# Side-chain recognition between a minibinder and the toxin RelE

RelE is the toxin of a bacterial toxin–antitoxin pair, or addiction module. The site studied here comprised a helix bearing both charged and hydrophobic side chains, together with the loop that follows it.

Target sequence: MRPERPLLWVASSKRDYREFPSRVQDGFGFELYLAQTGQHPPSAKPLRGFGSGTLELVEDFDGDTYRTVYTVRFGEAIYVLHAFKKKSKRGIKTPQSDIDLIRRRLRDAEQDHAQRFKKESKR

Starting 64-residue minibinder: MTEEERKEEITKELAAALGLGGEQDIKNIRRLFSFYTAEKISKMSMEKRNKYFKLFLKWLKAQQ

Folding the sequences together gives this model.
Amino acid sequence: MRPERPLLWVASSKRDYREFPSRVQDGFGFELYLAQTGQHPPSAKPLRGFGSGTLELVEDFDGDTYRTVYTVRFGEAIYVLHAFKKKSKRGIKTPQSDIDLIRRRLRDAEQDHAQRFKKESKR
Amino acid sequence: MTEEERKEEITKELAAALGLGGEQDIKNIRRLFSFYTAEKISKMSMEKRNKYFKLFLKWLKAQQ
């Protein structure tokens, strides 16, 4: 029995994540690990407009807000879709460009999941 | 109770519940407060706290 789902990164999401301060990477890294073990990370909230299986982690650090969006919708893996910094301005809404990117990468994750976890992925 | 007093209480409770007493163990427990306030942790059941901290230690070890 595998206790942990693999963590898979869509497109440039890992590179973008690696640009975060080390402390932010550590905090999100632990919460993503909790998700991999089937636990609900304490800071995770459903991403508005994407149903219950796509979630956002949020971390405030040194005056900036960092976000990482992942999905558990595809049962064999956790897909990280997007990692980004919200500017310190007062806007609370996710910019439409980030929303559009997340939606596209959710489709990419669906395609990857279908291919990766077919019968052949058992070997 | 102050935030610092809550941190100290939680640290003692986790250390006792998990049989931990070394300097590094205490440091690892306190590192958890870099991610979560003591108030947030205090709202978890003792069982959930212990489980999440065991997972935290496992995760830390894997980072090496």

All structures and changes in binding were computed, and none was confirmed by measurement. Every mutation was made in the binder, and each mutant was compared with the current lead, the best design up to that point. Target residues are marked as RelE's.

## K40E

Lys40, in the binder's third helix, rested against RelE Pro42. Binding after K40E was tentatively predicted to weaken. Glu40 made no lasting contact, and Tyr36 lost its hydrogen bond and packing with RelE Glu31. An added carboxylate may have been unwelcome near that acidic residue.

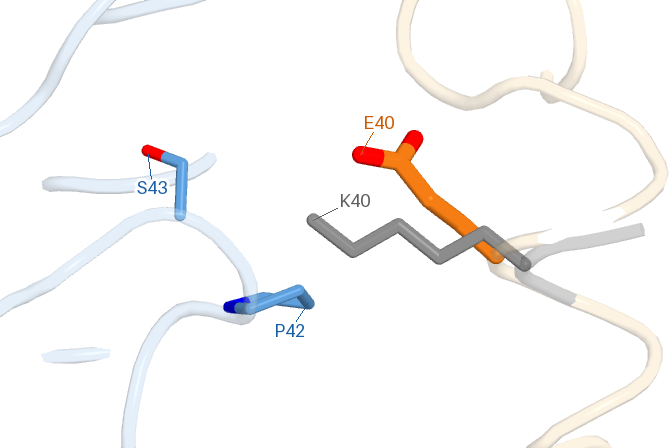
K40E beside RelE Pro42 and Ser43, with the old side chain gray, the new one orange and target residues blue. These views use one predicted model apiece and draw its polar contacts as dashes; the text counts only contacts that most of the models share.

## F35L, K40E and L55H

Phe35 lay on RelE Asp26 and Gly27, Lys40 on RelE Pro42, and Leu55 on RelE Tyr33 and Leu34. In silico, the triple mutant's affinity declined steeply. No reliable complex emerged, so the loss could not be traced to any one contact.

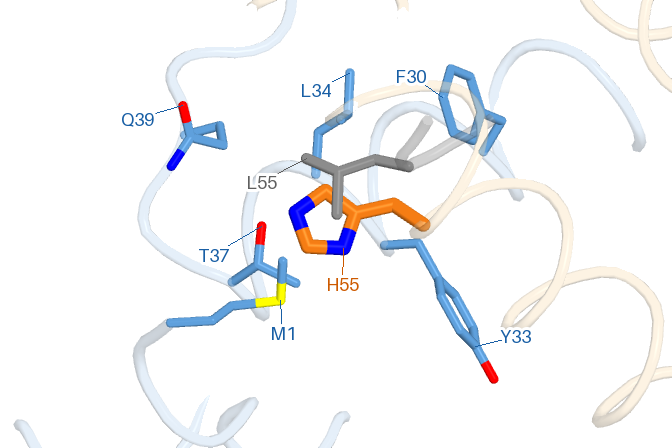
L55H among RelE Phe30, Tyr33, Leu34 and Gln39.

## R31K

Arg31, in the second helix, had no persistent partner on the target. For R31K, the model expected binding to rise, and this mutant became the current lead. Lys31 also lacked a partner, but Phe35 gained packing against RelE Phe30, suggesting an indirect benefit.

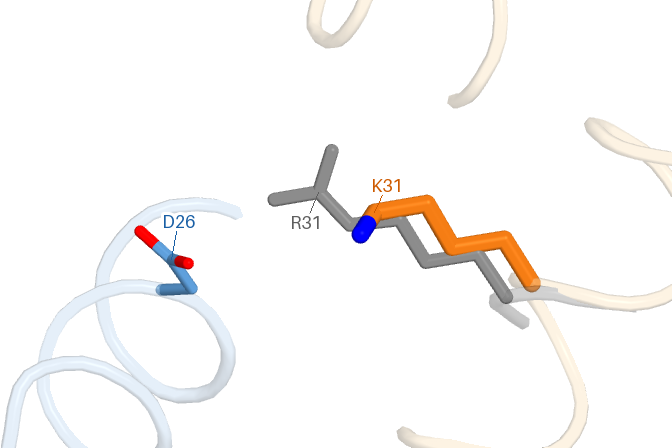
R31K near RelE Asp26.

## L55H

Leu55, in the fourth helix, now touched RelE Tyr33, Leu34 and Gln39. According to the model, L55H likely diminished binding. His55 kept the first two contacts and exchanged the third for RelE Thr37. Its polar ring probably suited this hydrophobic patch less well than leucine.

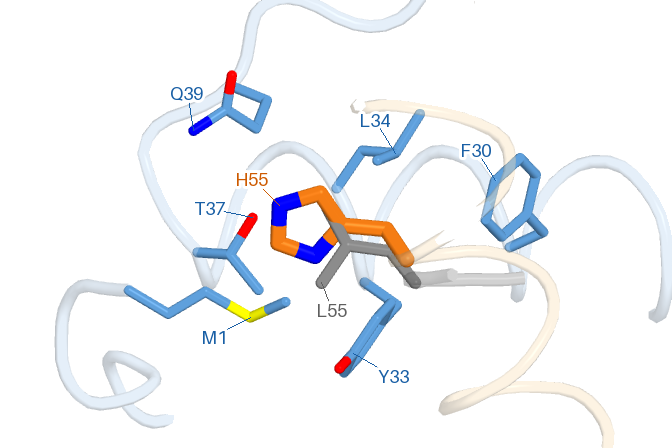
L55H beside RelE Tyr33, Leu34, Thr37 and Gln39.

## T37S

Thr37 sat in a binder loop without steadily engaging the target. Binding after T37S was tentatively predicted to be unchanged, and threonine was retained. Ser37 was equally uninvolved, so the missing methyl group apparently mattered little.

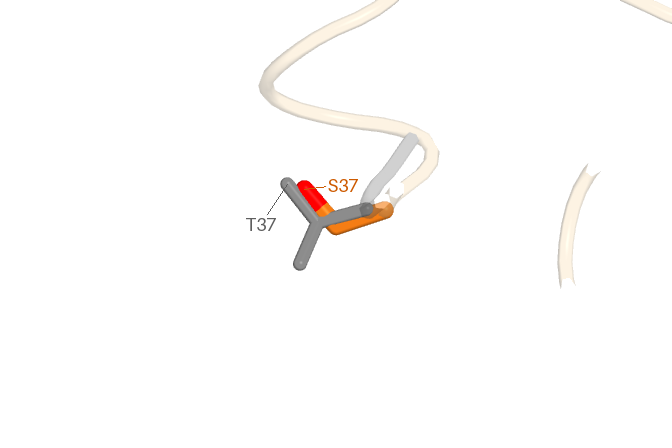
T37S, with no target residue close enough to be drawn.

## S34E

Ser34, in the second helix, grazed RelE Arg23. In silico, the S34E mutant's affinity was on par with the current lead, which stayed in place. Glu34 formed a backbone hydrogen bond with that arginine, but the opposite charges produced no salt bridge.

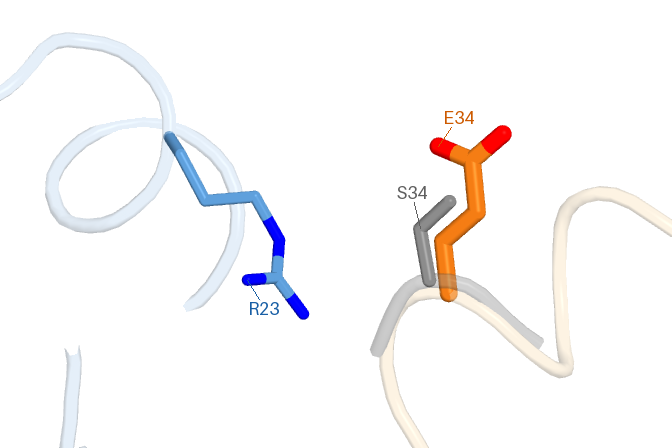
S34E beside RelE Arg23.

## K51N

Lys51, in the fourth helix, only brushed RelE Gln39. For K51N, the model expected binding to fall. Asn51 brushed the same residue, leaving the decline unexplained by contacts, although asparagine's low helix propensity may have contributed.

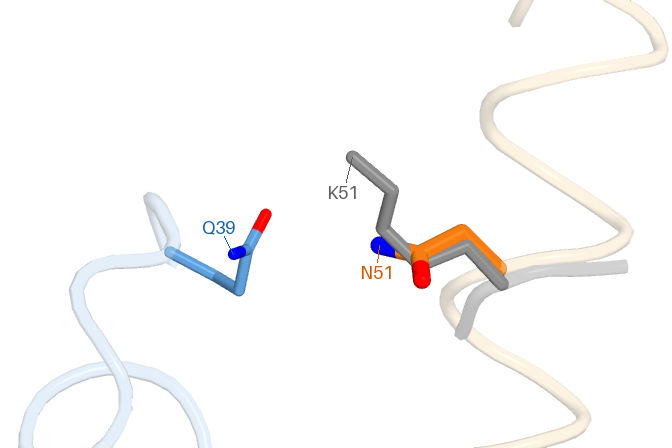
K51N beside RelE Gln39.

## S34W, F35L and L55Q

Ser34 lay just within reach of RelE Arg23, Phe35 covered RelE Asp26, Gly27 and Phe30, and Leu55 met RelE Tyr33, Leu34 and Gln39. The model indicated that these mutations together likely diminished binding greatly. Trp34 leaned on the arginine and Leu35 kept its predecessor's partners, while Gln55 touched RelE Phe30 and Leu34. Tyr52 lost contact with RelE Gln39. Added bulk, a lost ring and a polar amide on a hydrophobic surface could each have contributed.

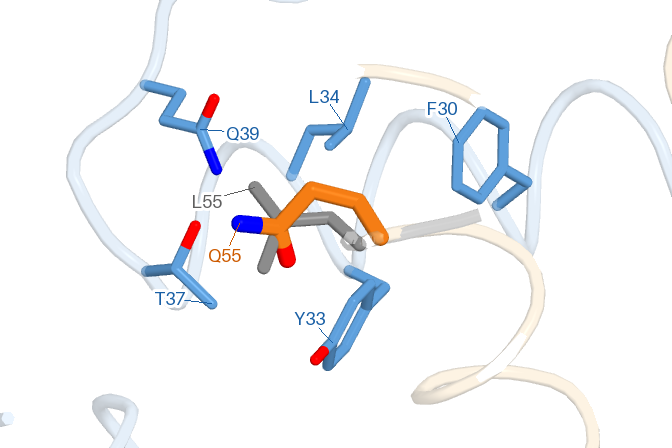
L55Q among RelE Phe30, Tyr33, Leu34 and Gln39.

## K51Y

Lys51 still made only glancing contact with RelE Gln39. Binding after K51Y was tentatively predicted to improve, making this the current lead. Tyr51 packed against the glutamine, perhaps because a ring offered more surface than lysine or asparagine.

Changes elsewhere may also have counted. Lys31 gained a salt bridge to RelE Asp26, and Leu32 replaced Tyr36 against RelE Phe30. Tyr52 lost both its packing with RelE Gln39 and its hydrogen bond to the backbone of RelE His40.

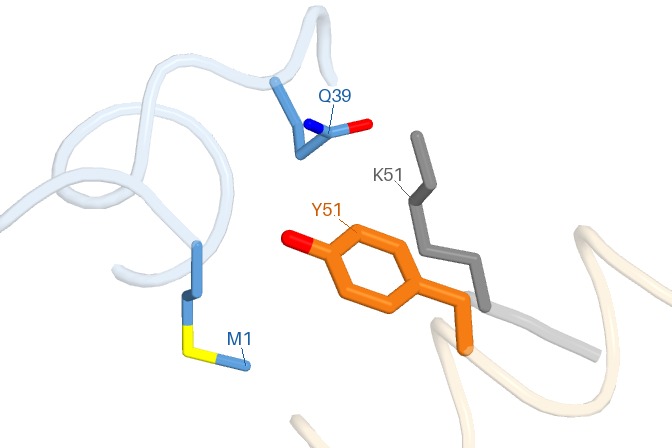
K51Y with RelE Met1 and Gln39.

## S34W

In the current lead, Ser34 made a backbone hydrogen bond with RelE Arg23. In silico, the S34W mutant's affinity declined sharply. Trp34 packed against the arginine and Tyr52 regained its bond to RelE His40, but the Lys31 salt bridge disappeared, and both Leu32 and Phe35 left RelE Phe30. The bulky indole seemed to unseat the second helix, whereas flexible glutamate had been accommodated.

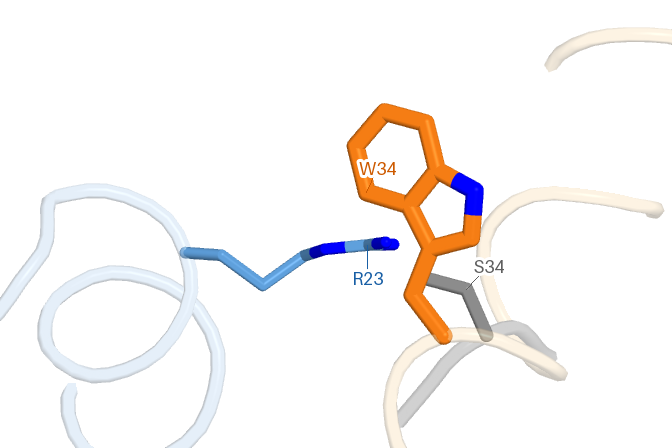
S34W beside RelE Arg23.

## L55G

Leu55 lay against RelE Met1, Tyr33 and Leu34. For L55G, the model expected binding to fall a long way. The binder could not be placed with confidence. Glycine removes the hydrophobic side chain and tends to loosen helices, and either effect could have been responsible.

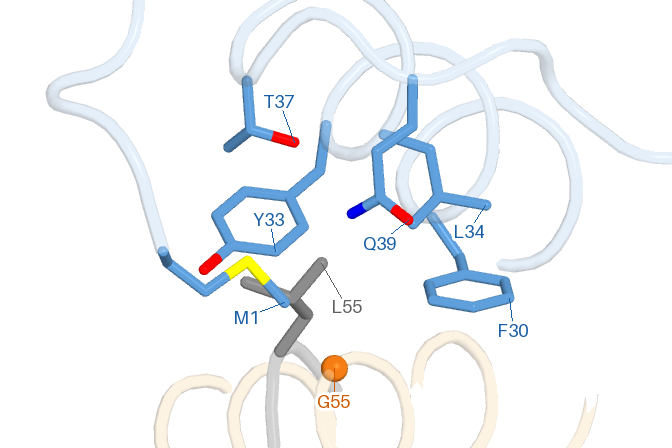
L55G with RelE Met1, Tyr33 and Leu34.

## L32P, Y36R and K40R

Leu32 touched RelE Phe30, Tyr36 hydrogen-bonded to RelE Glu31 while packing against it and RelE Pro42, and Lys40 skimmed RelE Pro42 and Ser43. By the model's account, the combination likely weakened binding severely. No dependable bound structure was obtained. A proline within a helix and the loss of an aromatic ring were plausible causes, but neither was isolated.

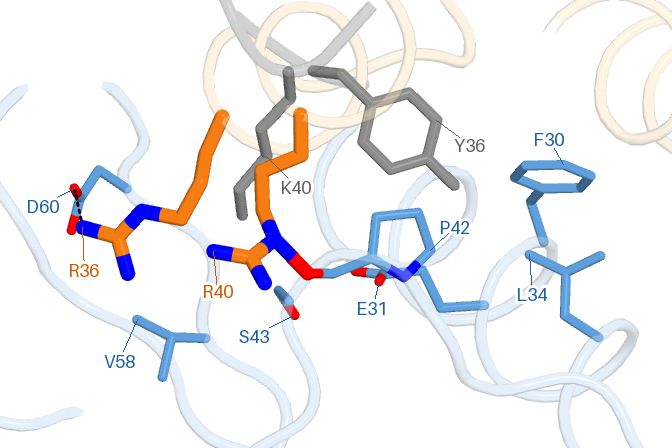
Y36R and K40R near RelE Phe30, Glu31, Pro42 and Ser43.

## F35Y, K40E and K61E

Phe35 covered RelE Asp26, Gly27 and Phe30, Lys40 lightly touched RelE Pro42 and Ser43, and Lys61 had no stable partner. Binding after these mutations was tentatively predicted to be much reduced. Tyr35 preserved the ring's contacts, and neither glutamate engaged the target. K40E had been unfavorable alone, but the shares of the new hydroxyl and the second charge reversal remained unresolved.

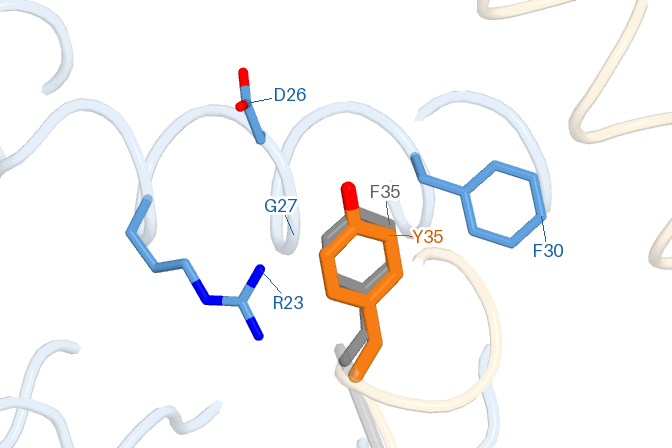
F35Y with RelE Arg23, Asp26, Gly27 and Phe30.

## K31Y, N50A and Y51K

Lys31 formed a salt bridge with RelE Asp26, Asn50 had no regular target contact, and Tyr51 rested on RelE Gln39. In silico, this mutant's affinity improved over the current lead, and all three mutations were carried forward.

Tyr31 packed against RelE Arg23 and Asp26 and hydrogen-bonded to the aspartate. Phe35 also reached that arginine, and Tyr52 recovered its bond to the RelE His40 backbone. Ala50 remained out of contact, while the restored Lys51 merely grazed RelE Gln39. Tyr31, offering both a ring and a hydrogen-bond donor, may have helped, as may helix-favoring alanine, but their effects were not separated.

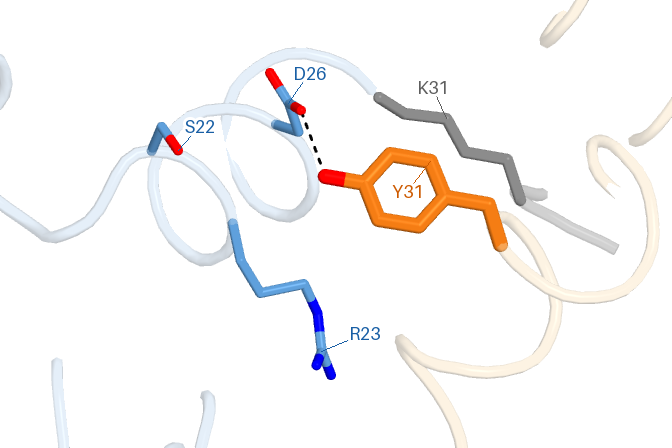
K31Y with RelE Ser22, Arg23 and Asp26.

## K40I

Lys40 now packed against RelE Pro42 and hydrogen-bonded to its backbone. For K40I, the model expected binding to hold, and the mutation was not kept. Ile40 maintained the packing, Tyr52 reached RelE Gln39, and Trp59 lost its bond to the RelE Gly29 backbone. Nonpolar contact with the proline, which glutamate had not sustained, appeared sufficient without a positive charge.

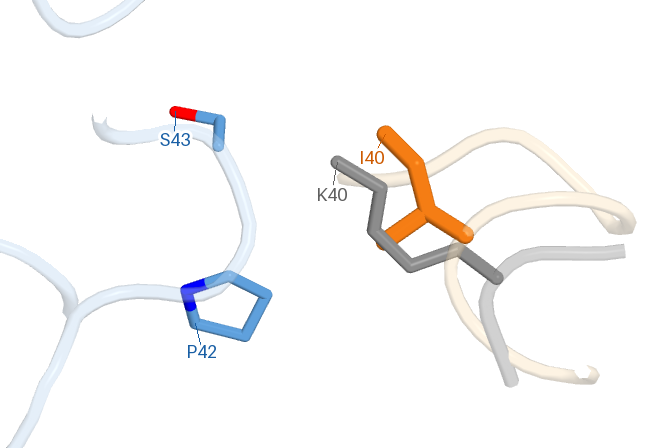
K40I beside RelE Pro42 and Ser43.

## W59V

Trp59, in the fourth helix, spanned RelE Asp26, Gly29, Phe30 and Tyr33 and hydrogen-bonded to the glycine's backbone. The model suggested that W59V likely diminished binding. Val59 reached only the two aromatic residues. Phe35 left RelE Phe30 and Leu55 left RelE Leu34, although Tyr52 gained RelE Phe30 and Leu60 gained RelE Asp26. Valine was probably too small to cover the surface exposed at the glycine, and it lacked the indole NH.

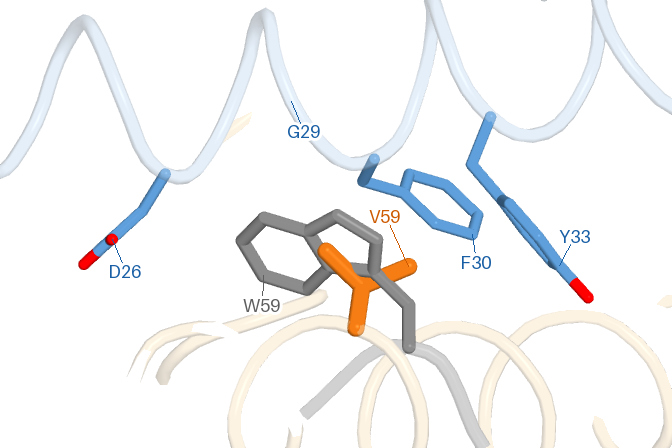
W59V with RelE Asp26, Gly29, Phe30 and Tyr33.

## Y52R

Tyr52, in the fourth helix, bridged RelE Leu34 and Pro42 and bonded to the RelE His40 backbone. Binding after Y52R was tentatively predicted to drop substantially. Arg52 lay on RelE Phe30 and Leu34 without holding the target's loop, and Lys40 also let go of RelE Pro42. Leu55 replaced Phe35 on RelE Phe30. A flexible, charged chain apparently could not reproduce the rigid ring and its well-placed hydroxyl.

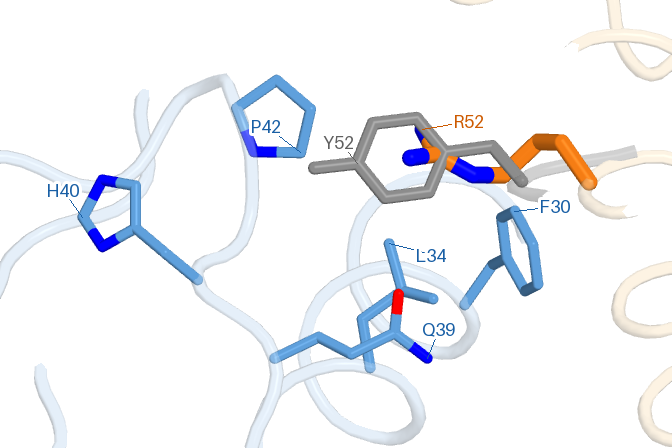
Y52R among RelE Phe30, Leu34, His40 and Pro42.

## M44Q

Met44, in a binder loop, leaned on RelE Pro42. In silico, the M44Q mutant's affinity fell far below that of the current lead. Its binding mode was too uncertain to assign contacts. Since glutamine is similar in length, lost hydrophobicity was the likely cause, whether at the interface or within the binder's fold.

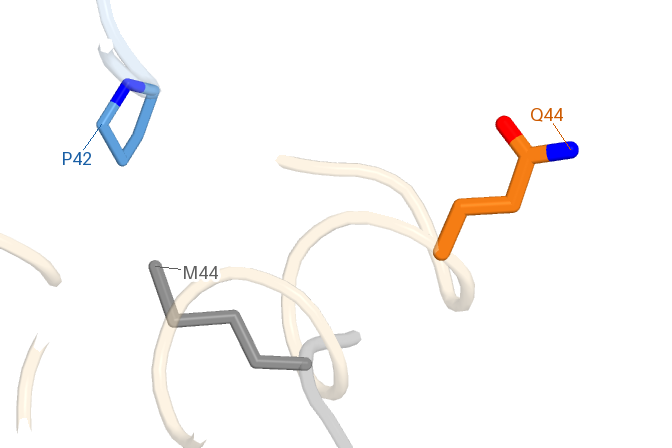
M44Q near RelE Pro42, with the mutant superimposed on the earlier design's pose.

## L55I, F56H and A62L

Along the fourth helix, Leu55 met RelE Tyr33 and Leu34, Phe56 met RelE Phe30, and Ala62 had no consistent partner. For this combination, the model expected binding to fall. Ile55 added RelE Gln39, His56 stayed on RelE Phe30, and Leu62 reached RelE Tyr33, but Tyr31 lost packing with RelE Asp26 and Phe35 with RelE Phe30. Histidine's polarity or isoleucine's branching may have disturbed the fit, though neither was tested alone.

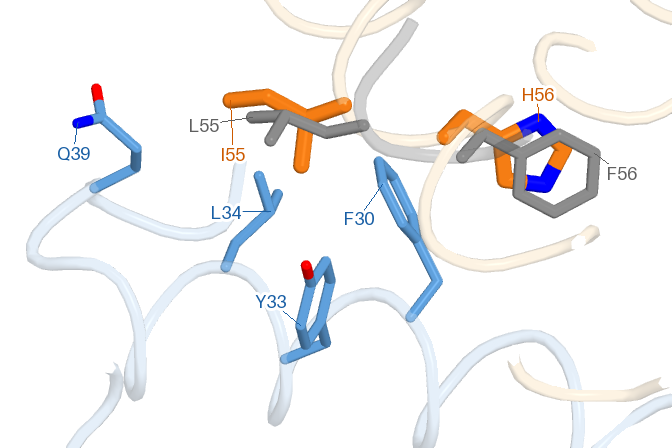
L55I and F56H among RelE Phe30, Tyr33, Leu34 and Gln39.

## The final design

The best design overall was the K31Y, N50A and Y51K mutant. It differed from the start only by R31Y and N50A, yet its predicted binding was far better, and its interface was modelled with confidence.

Final sequence: MTEEERKEEITKELAAALGLGGEQDIKNIRYLFSFYTAEKISKMSMEKRAKYFKLFLKWLKAQQ

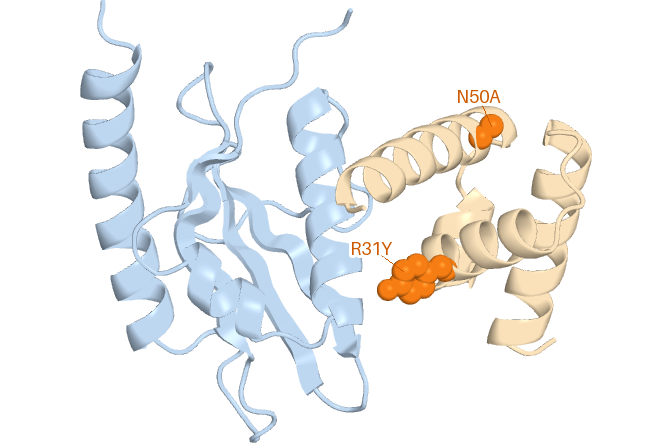
The final complex, with RelE pale blue, the binder pale orange and side chains that differ from the start as orange spheres.

## What RelE asks of a binder

The predictions favored a hydrophobic, largely aromatic face against the target helix: Leu32, Phe35 and Phe56 around RelE Phe30, Leu55 on RelE Tyr33 and Leu34, and a broad Trp59 over RelE Gly29. Tyrosines combined packing with hydrogen bonding, Tyr31 to RelE Asp26, Tyr36 to RelE Glu31 and Tyr52 to the RelE His40 backbone. RelE Pro42 was well served by Met44 and either lysine or isoleucine at binder position 40. At the peripheral binder position 51, tyrosine was preferred to lysine when changed alone, and lysine to asparagine.

The predictions disfavored glutamate at binder position 40, histidine at 55 and valine at 59. The largest single-mutation penalties came from tryptophan at 34, glutamine at 44, arginine at 52 and glycine at 55, which argued against crowding the second helix or making the hydrophobic contacts smaller or more polar.